The POLO box domain of mouse PLK3 poses a mixed chemical problem. Its strands and helices present leucines, methionine and aromatic rings, with lysines and arginines close by, so a binder has to cover greasy surface while accommodating charge.

Target sequence: LLLQWVKTDQALLMLFSDGTVQVNFYGDHTKLILSGWEPLLVTFVARNRSACTYLASHLRQLGCSPDLRQRLRYALRLLRDQSP

The starting design is a three-helix minibinder of 71 residues: SEQEERVEEAEEVIEELKEGKLGNFDPEDVEWIIEQFEEFIEAAEHYSKRQIRRILRRALRRWKRFLELFS

A model of the two together, with the target as the first chain:
């Protein structure tokens, strides 16, 4: 169930009741989904709707693309802006 | 009330999506997002501001810690 959202120039971020966060990027039709519970999963959905799901621990250990890293940092910034 | 304001904002988001004024999403994504906002409107009084803040803080704590390990 949607509880909260953030509209920006670049994306719509949505927070759900189970703690899941989804960011839909306007310009390239991509999506970033951060799981609401353990294990921590990052899902990136490309423009063609192909999806890749990563364990957060694997991203920390093996690294990730600069593009995915940038999107993750952007999502965190939006979440922080919603917190008093 | 604050919940009434949030419902009005959600209705505005739905209208912007229907008119194509909120981003350039695929039609299937627009439909899905509208469904989420409609569900919010139907359930708006079920969650208090305090509960929403708690869920938000938990999400932020979980993902902030992970992302700090990236840098």
């Amino acid at each position: 169930l949607l509880l909260q959202w953030v509209k920006t120039d670049q994306a719509l971020l949505m927070l759900f009741s189970d703690g899941t966060v989804q960011v839909n990027f306007y310009g390239d039709h991509t999506k970033l989904i951060l799981s609401g519970w353990e294990p921590l999963l990052v899902t990136f959905v490309a423009r063609n709707r192909s999806a890749c799901t990563y364990l957060a621990s694997h991203l920390r250990q093996l690294g990730c693309s600069p593009d995915l890293r940038q999107r993750l940092r952007y999502a965190l910034r939006l979440l922080r802006d919603q917190s008093p | 009330s604050e919940q009434e304001e949030r419902v009005e904002e959600a209705e505005e988001v739905i209208e912007e999506l229907k008119e194509g004024k909120l981003g350039n999403f695929d039609p299937e994504d627009v439909e899905w997002i509208i469904e989420q906002f409609e569900e919010f409107i139907e359930a708006a009084e079920h969650y208090s501001k305090r509960q929403i803040r708690r869920i938000l803080r938990r999400a932020l704590r979980r993902w902030k810690r992970f992302l700090e390990l990236f840098s």

All structures and effects on binding here are computed rather than measured. Each candidate is made from the template, meaning the best design so far.

## Candidate 1: positions 13, 29 and 37

The edits are valine 13 to tryptophan, aspartate 29 to tryptophan and phenylalanine 37 to tyrosine. Val13 in helix 1 grazes target Trp5 and Lys7. In helix 2, Asp29 forms salt bridges with target Lys31 and Arg49, and Phe37 rests on target Leu2 and Trp5.

The prediction places this candidate far below the template. Trp29 lies against target Asn24, His29, Thr30 and Lys31 but cannot pair charges. Trp13 meets target Lys7, which loses its salt bridge to binder Glu16, while Tyr37 keeps the old partners. Lost charge pairing is a likely cause, though no edit is isolated.

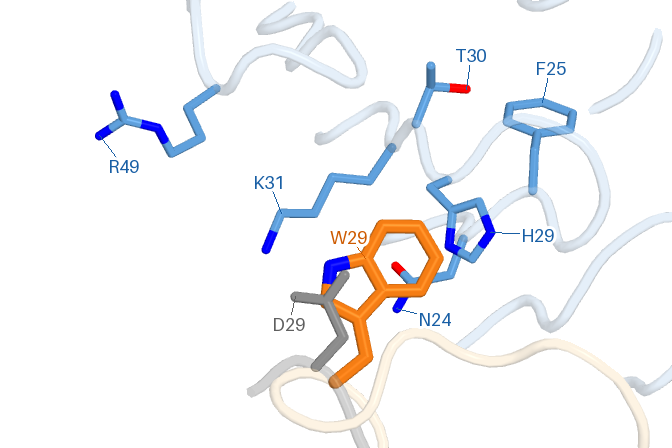
Aspartate 29 to tryptophan, with the old side chain gray, the new one orange and target residues, including His29, Lys31 and Arg49, blue. Dashes in these pictures mark polar contacts in a single prediction; only those that persist from model to model count as bonds in the text.

## Candidate 2: positions 36, 37 and 62

This candidate takes glutamine 36 to leucine, phenylalanine 37 to methionine and arginine 62 to tyrosine. The first two residues together cover target Leu2, Trp5 and Phe16. Arg62 in helix 3 hydrogen-bonds to the backbone of target Gly36 and touches Leu40.

The combination is predicted to hurt binding. Leu36 and Met37 retain their partners, and Tyr62 contacts target Gly36, Trp37 and Leu40. Binder Ile33 and Phe40 lose target Met14 and Leu2 respectively, so looser helix 2 packing may contribute.

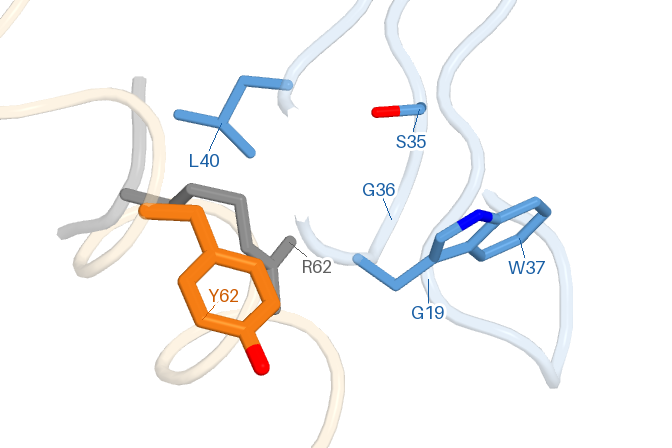
Arginine 62 to tyrosine near target Gly36, Trp37 and Leu40.

## Candidate 3: positions 33, 55 and 66

Here the edits are isoleucine 33 to leucine, isoleucine 55 to leucine and phenylalanine 66 to tryptophan. Ile33 sits on target Leu12 and Met14. In helix 3, Ile55 covers target Leu3, Leu15 and Ser17, and Phe66 touches target Ala56 and Leu59.

With these edits, the complex is expected to be about as stable as before. Trp66 adds target Val42 and Leu72, while Leu33 loses target Leu12 and Leu55 loses target Leu15. Gains and losses may cancel, and the template stays.

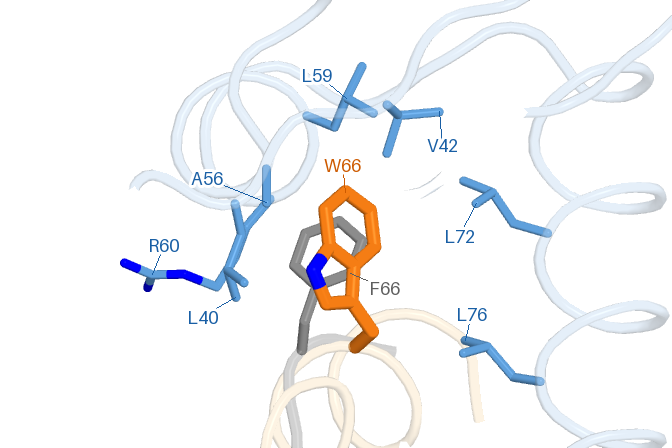
Phenylalanine 66 to tryptophan among target Val42, Ala56, Leu59 and Leu72.

## Candidate 4: position 13

Valine 13 to threonine puts a hydroxyl on a residue that only brushes target Trp5 and Lys7.

In predicted binding, this is on par with the template. Thr13 hydrogen-bonds to target Lys7, but binder Phe40 and Ile52 lose target Leu3, perhaps offsetting that gain.

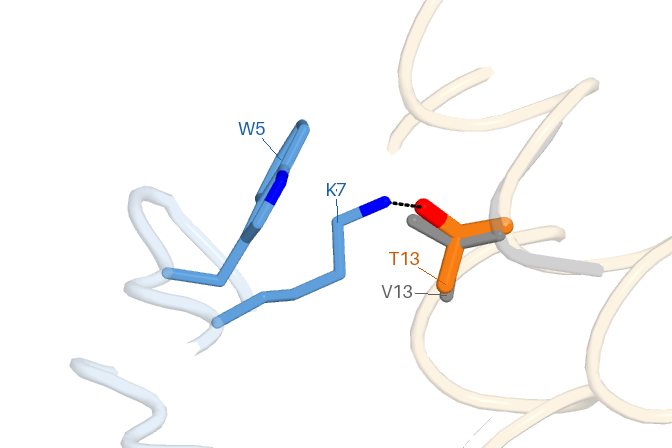
Valine 13 to threonine beside target Trp5 and Lys7.

## Candidate 5: position 26

Aspartate 26 to histidine alters a loop residue that hydrogen-bonds to target His29 and pairs with target Arg49.

The prediction puts it level with the template. His26 rests against both partners without the salt bridge or hydrogen bond. Binder Glu28 and Asp29 also pair with target Arg49, which may make this charge dispensable.

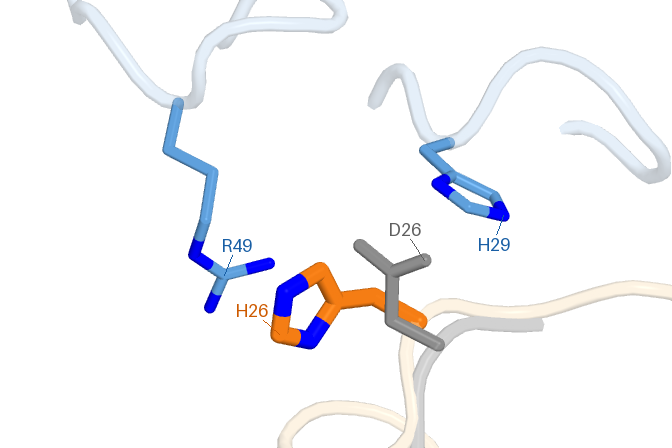
Aspartate 26 to histidine beside target His29 and Arg49.

## Candidate 6: position 9

Glutamate 9 to asparagine shortens a helix 1 residue that scarcely reaches target Trp5.

The edit is neutral for modelled binding. Asn9 is similarly peripheral, which probably explains the indifference. The starting design remains the template.

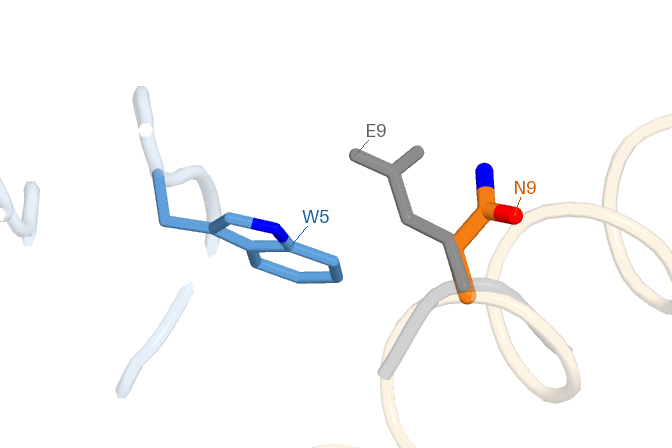
Glutamate 9 to asparagine near target Trp5.

## Candidate 7: positions 13, 55 and 66

This combines valine 13 to threonine, isoleucine 55 to methionine and phenylalanine 66 to tryptophan. Val13 skims target Trp5 and Lys7, Ile55 covers target Leu3, Leu15 and Ser17, and Phe66 meets target Ala56 and Leu59.

With all three, the complex is predicted to be more stable, and this becomes the template. The binder shifts on the target. Thr13 hydrogen-bonds to target Lys7, and Met55 keeps only target Leu3. Trp66 settles against target Leu34, Leu40, Leu41, Val42 and Ala56 and hydrogen-bonds to the Ser35 backbone, taking the site that binder Trp63 holds in the starting design.

An indole suits this site, offering a broad nonpolar face and an NH donor. Yet Thr13 and Trp66 both appear in neutral candidates, so the gain plausibly depends on Met55 or on the combination.

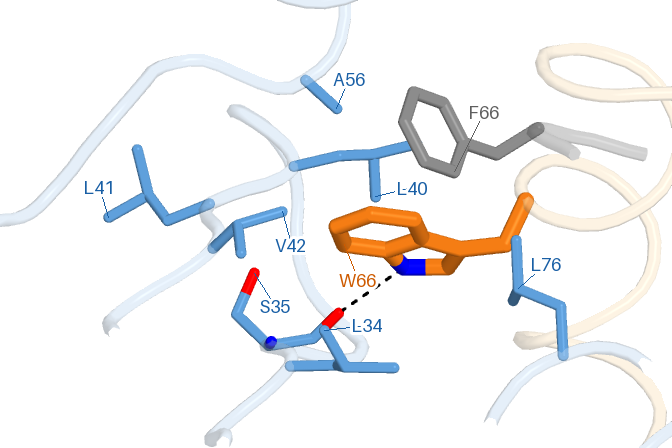
Phenylalanine 66 to tryptophan, with the old binder laid onto the new pose, near target Leu34, Ser35, Leu40 and Val42.

## Candidate 8: position 55

Methionine 55 to tyrosine changes a side chain resting on target Leu3.

For expected binding, the result matches the template. Tyr55 touches the same leucine, so the ring apparently adds little, and methionine stays.

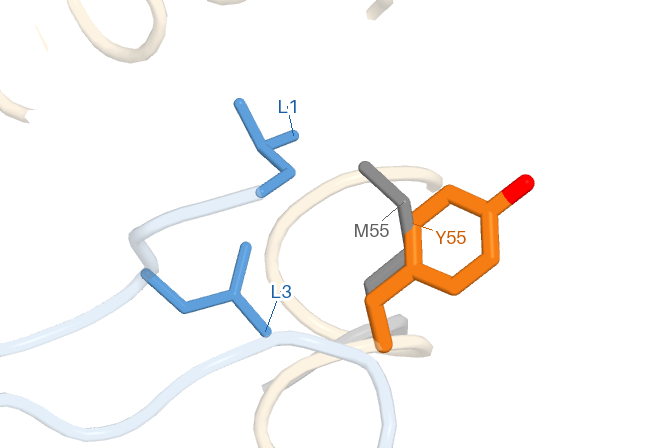
Methionine 55 to tyrosine near target Leu1 and Leu3.

## Candidate 9: position 6

Arginine 6 to leucine replaces a helix 1 residue that hydrogen-bonds to target Gln4 and the Leu3 backbone.

The computation ranks it alongside the template. Leu6 loses those bonds and merely grazes target Trp5. The bonds may be worth little in competition with water, or new packing elsewhere may compensate.

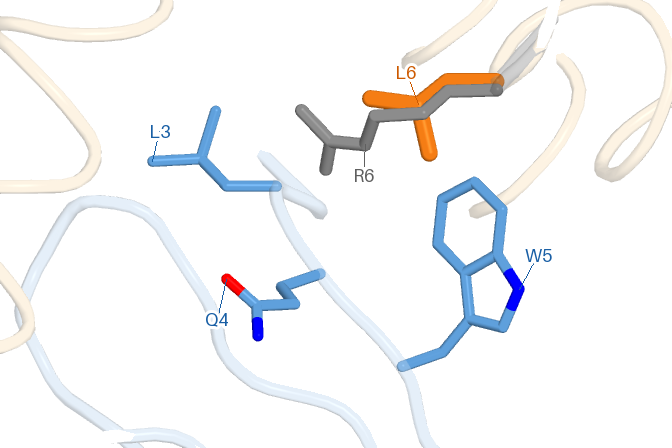
Arginine 6 to leucine near target Leu3, Gln4 and Trp5.

## Candidate 10: positions 62, 69 and 71

The edits are arginine 62 to alanine, leucine 69 to glycine and serine 71 to alanine. Arg62 now only skirts target Asp18, Gly19, Gly36 and Trp37. Leu69 lies on target Ala56 and Arg60, and the terminal Ser71 has no steady partner.

The set is predicted to be neutral for binding. Ala62 touches target Gly36, Gly69 keeps just a backbone hydrogen bond to target Arg60, and Ala71 hardly reaches that arginine. These side chains may matter little, or their effects may cancel.

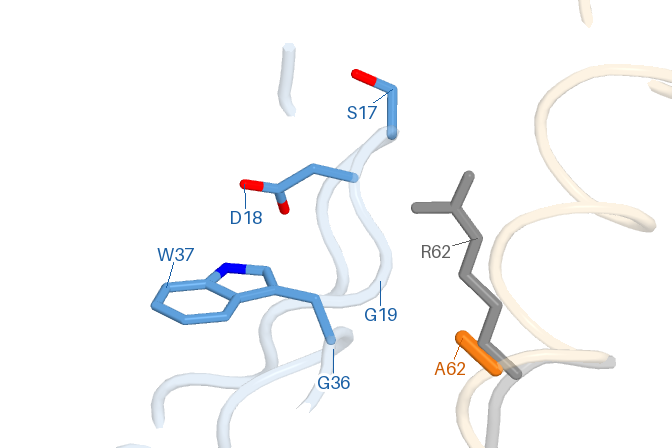
Arginine 62 to alanine near target Asp18, Gly19, Gly36 and Trp37.

## Candidate 11: position 59

Alanine 59 to threonine enlarges a helix 3 residue facing target Leu15 and Ser17.

With this edit, the modelled complex is about as stable as before. Thr59 keeps only target Leu15, and its hydroxyl seems to find no target partner. Alanine stays.

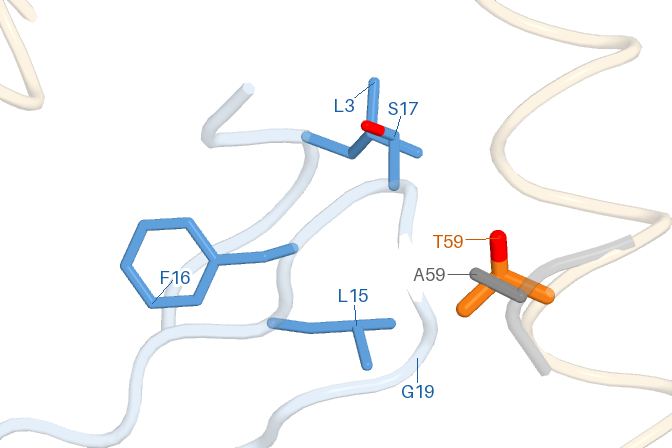
Alanine 59 to threonine near target Leu15 and Ser17.

## Candidate 12: position 62

Arginine 62 to glycine removes the side chain skirting the target loops around Gly19 and Gly36.

In predicted binding, this is slightly superior, and it becomes the template. Gly62 itself only brushes target Gly36. Binder Trp63 gains contact there, and target Leu15 trades binder Ala59 for Leu56. Less bulk may let neighbours settle, although alanine here brings no gain alongside the other edits of candidate 10.

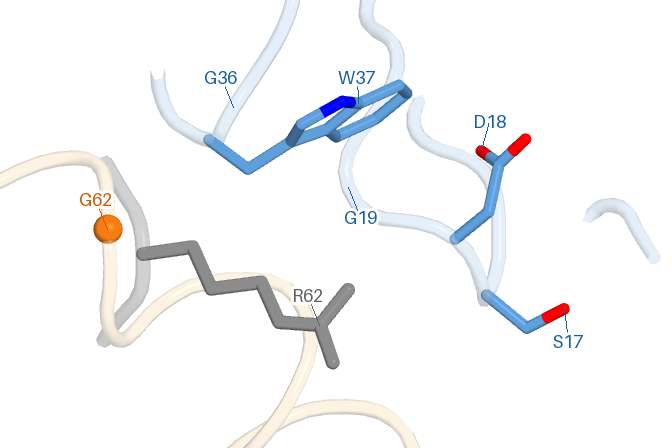
Arginine 62 to glycine near target Gly19, Gly36 and Trp37.

## Candidate 13: positions 6, 43 and 69

This takes arginine 6 to methionine, alanine 43 to valine and leucine 69 to aspartate. Arg6 bonds to target Leu3 and Gln4, Ala43 in helix 2 touches target Leu1, and Leu69 covers target Ala56 and Arg60.

The prediction places it below the template. Met6 rests on target Trp5, Val43 keeps target Leu1, and Asp69 forms a salt bridge with target Arg60 while losing Ala56. Since positions 6 and 69 tolerate other replacements, the cost may come from charge near nonpolar surface or from valine's poorer fit in helices. The contacts don't settle it.

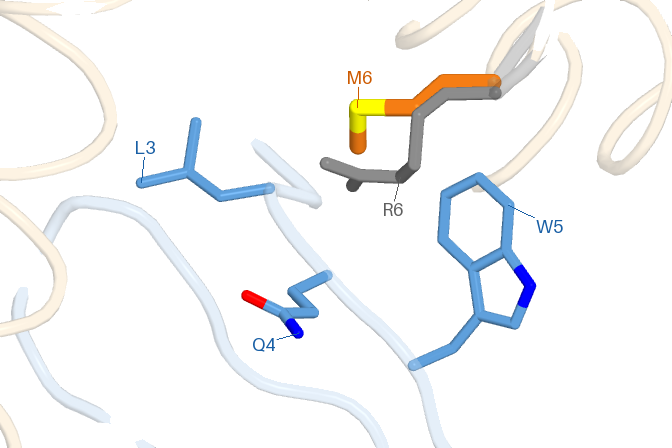
Arginine 6 to methionine near target Leu3, Gln4 and Trp5.

## Candidate 14: positions 24, 35 and 60

The edits are asparagine 24 to aspartate, glutamate 35 to lysine and leucine 60 to glutamine. In the binder's loop, Asn24 makes a backbone hydrogen bond to target His29. Glu35 in helix 2 has no steady partner, and Leu60 in helix 3 touches target Leu15.

Together they help predicted binding and are kept. Asp24 adds a side-chain hydrogen bond and packing with target His29, plus a backbone bond with target Gly27. Gln60 hydrogen-bonds to target Gln4, while binder Ala59 and Trp63 take over target Leu15. Lys35 makes no lasting contact. The new polar bonds probably contribute, but no edit is isolated.

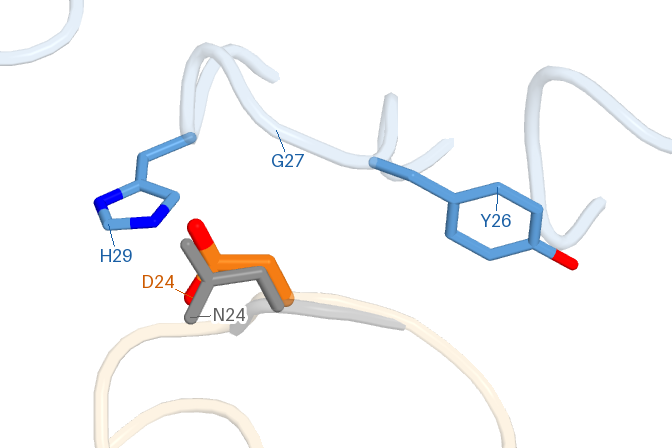
Asparagine 24 to aspartate beside target Tyr26, Gly27 and His29.

## What the target wants

Candidate 14 is the best overall, predicted to bind far better than the start. It carries Thr13, Asp24, Lys35, Met55, Gln60, Gly62 and Trp66.

Final sequence: SEQEERVEEAEETIEELKEGKLGDFDPEDVEWIIKQFEEFIEAAEHYSKRQIRRMLRRAQRGWKRWLELFS

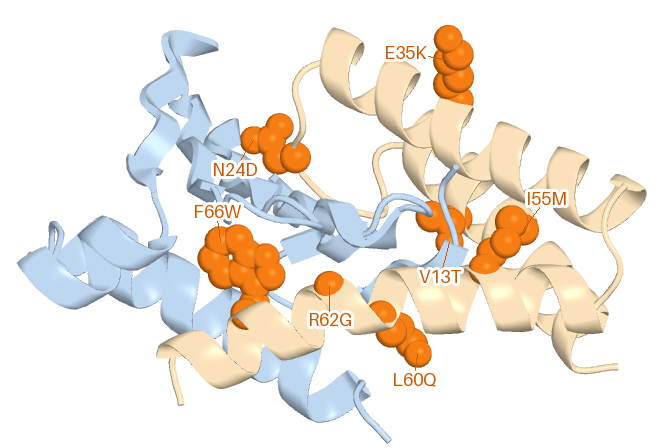
The final complex, with the target pale blue, the binder pale orange and side chains that differ from the start as orange spheres.

The predictions favor two largely nonpolar faces on the binder. In helix 2, Trp32, Ile33, Phe37 and Phe40 cover the target around Trp5, Leu12, Met14 and Phe16. In helix 3, Trp63, Leu67 and Phe70 cover target leucines, and Trp66 fills the site beside target Ser35 and Val42.

Around these faces, they favor matched polar groups: Thr13 and Glu16 at target Lys7, Asp24 at target His29, Asp29 at target Lys31 and Arg49, and Gln60 at target Gln4. Glycine has a slight edge over arginine at binder position 62, while positions 6, 9, 26, 55 and 59 each tolerate the single edit tried.

The clearest thing to avoid is aromatic bulk that displaces the salt bridges to the target's lysines. The predictions also disfavor the sets combining Leu36, Met37 and Tyr62, or Met6, Val43 and Asp69, in the binder. All of these warnings rest on grouped edits, so they apply most firmly to the combinations.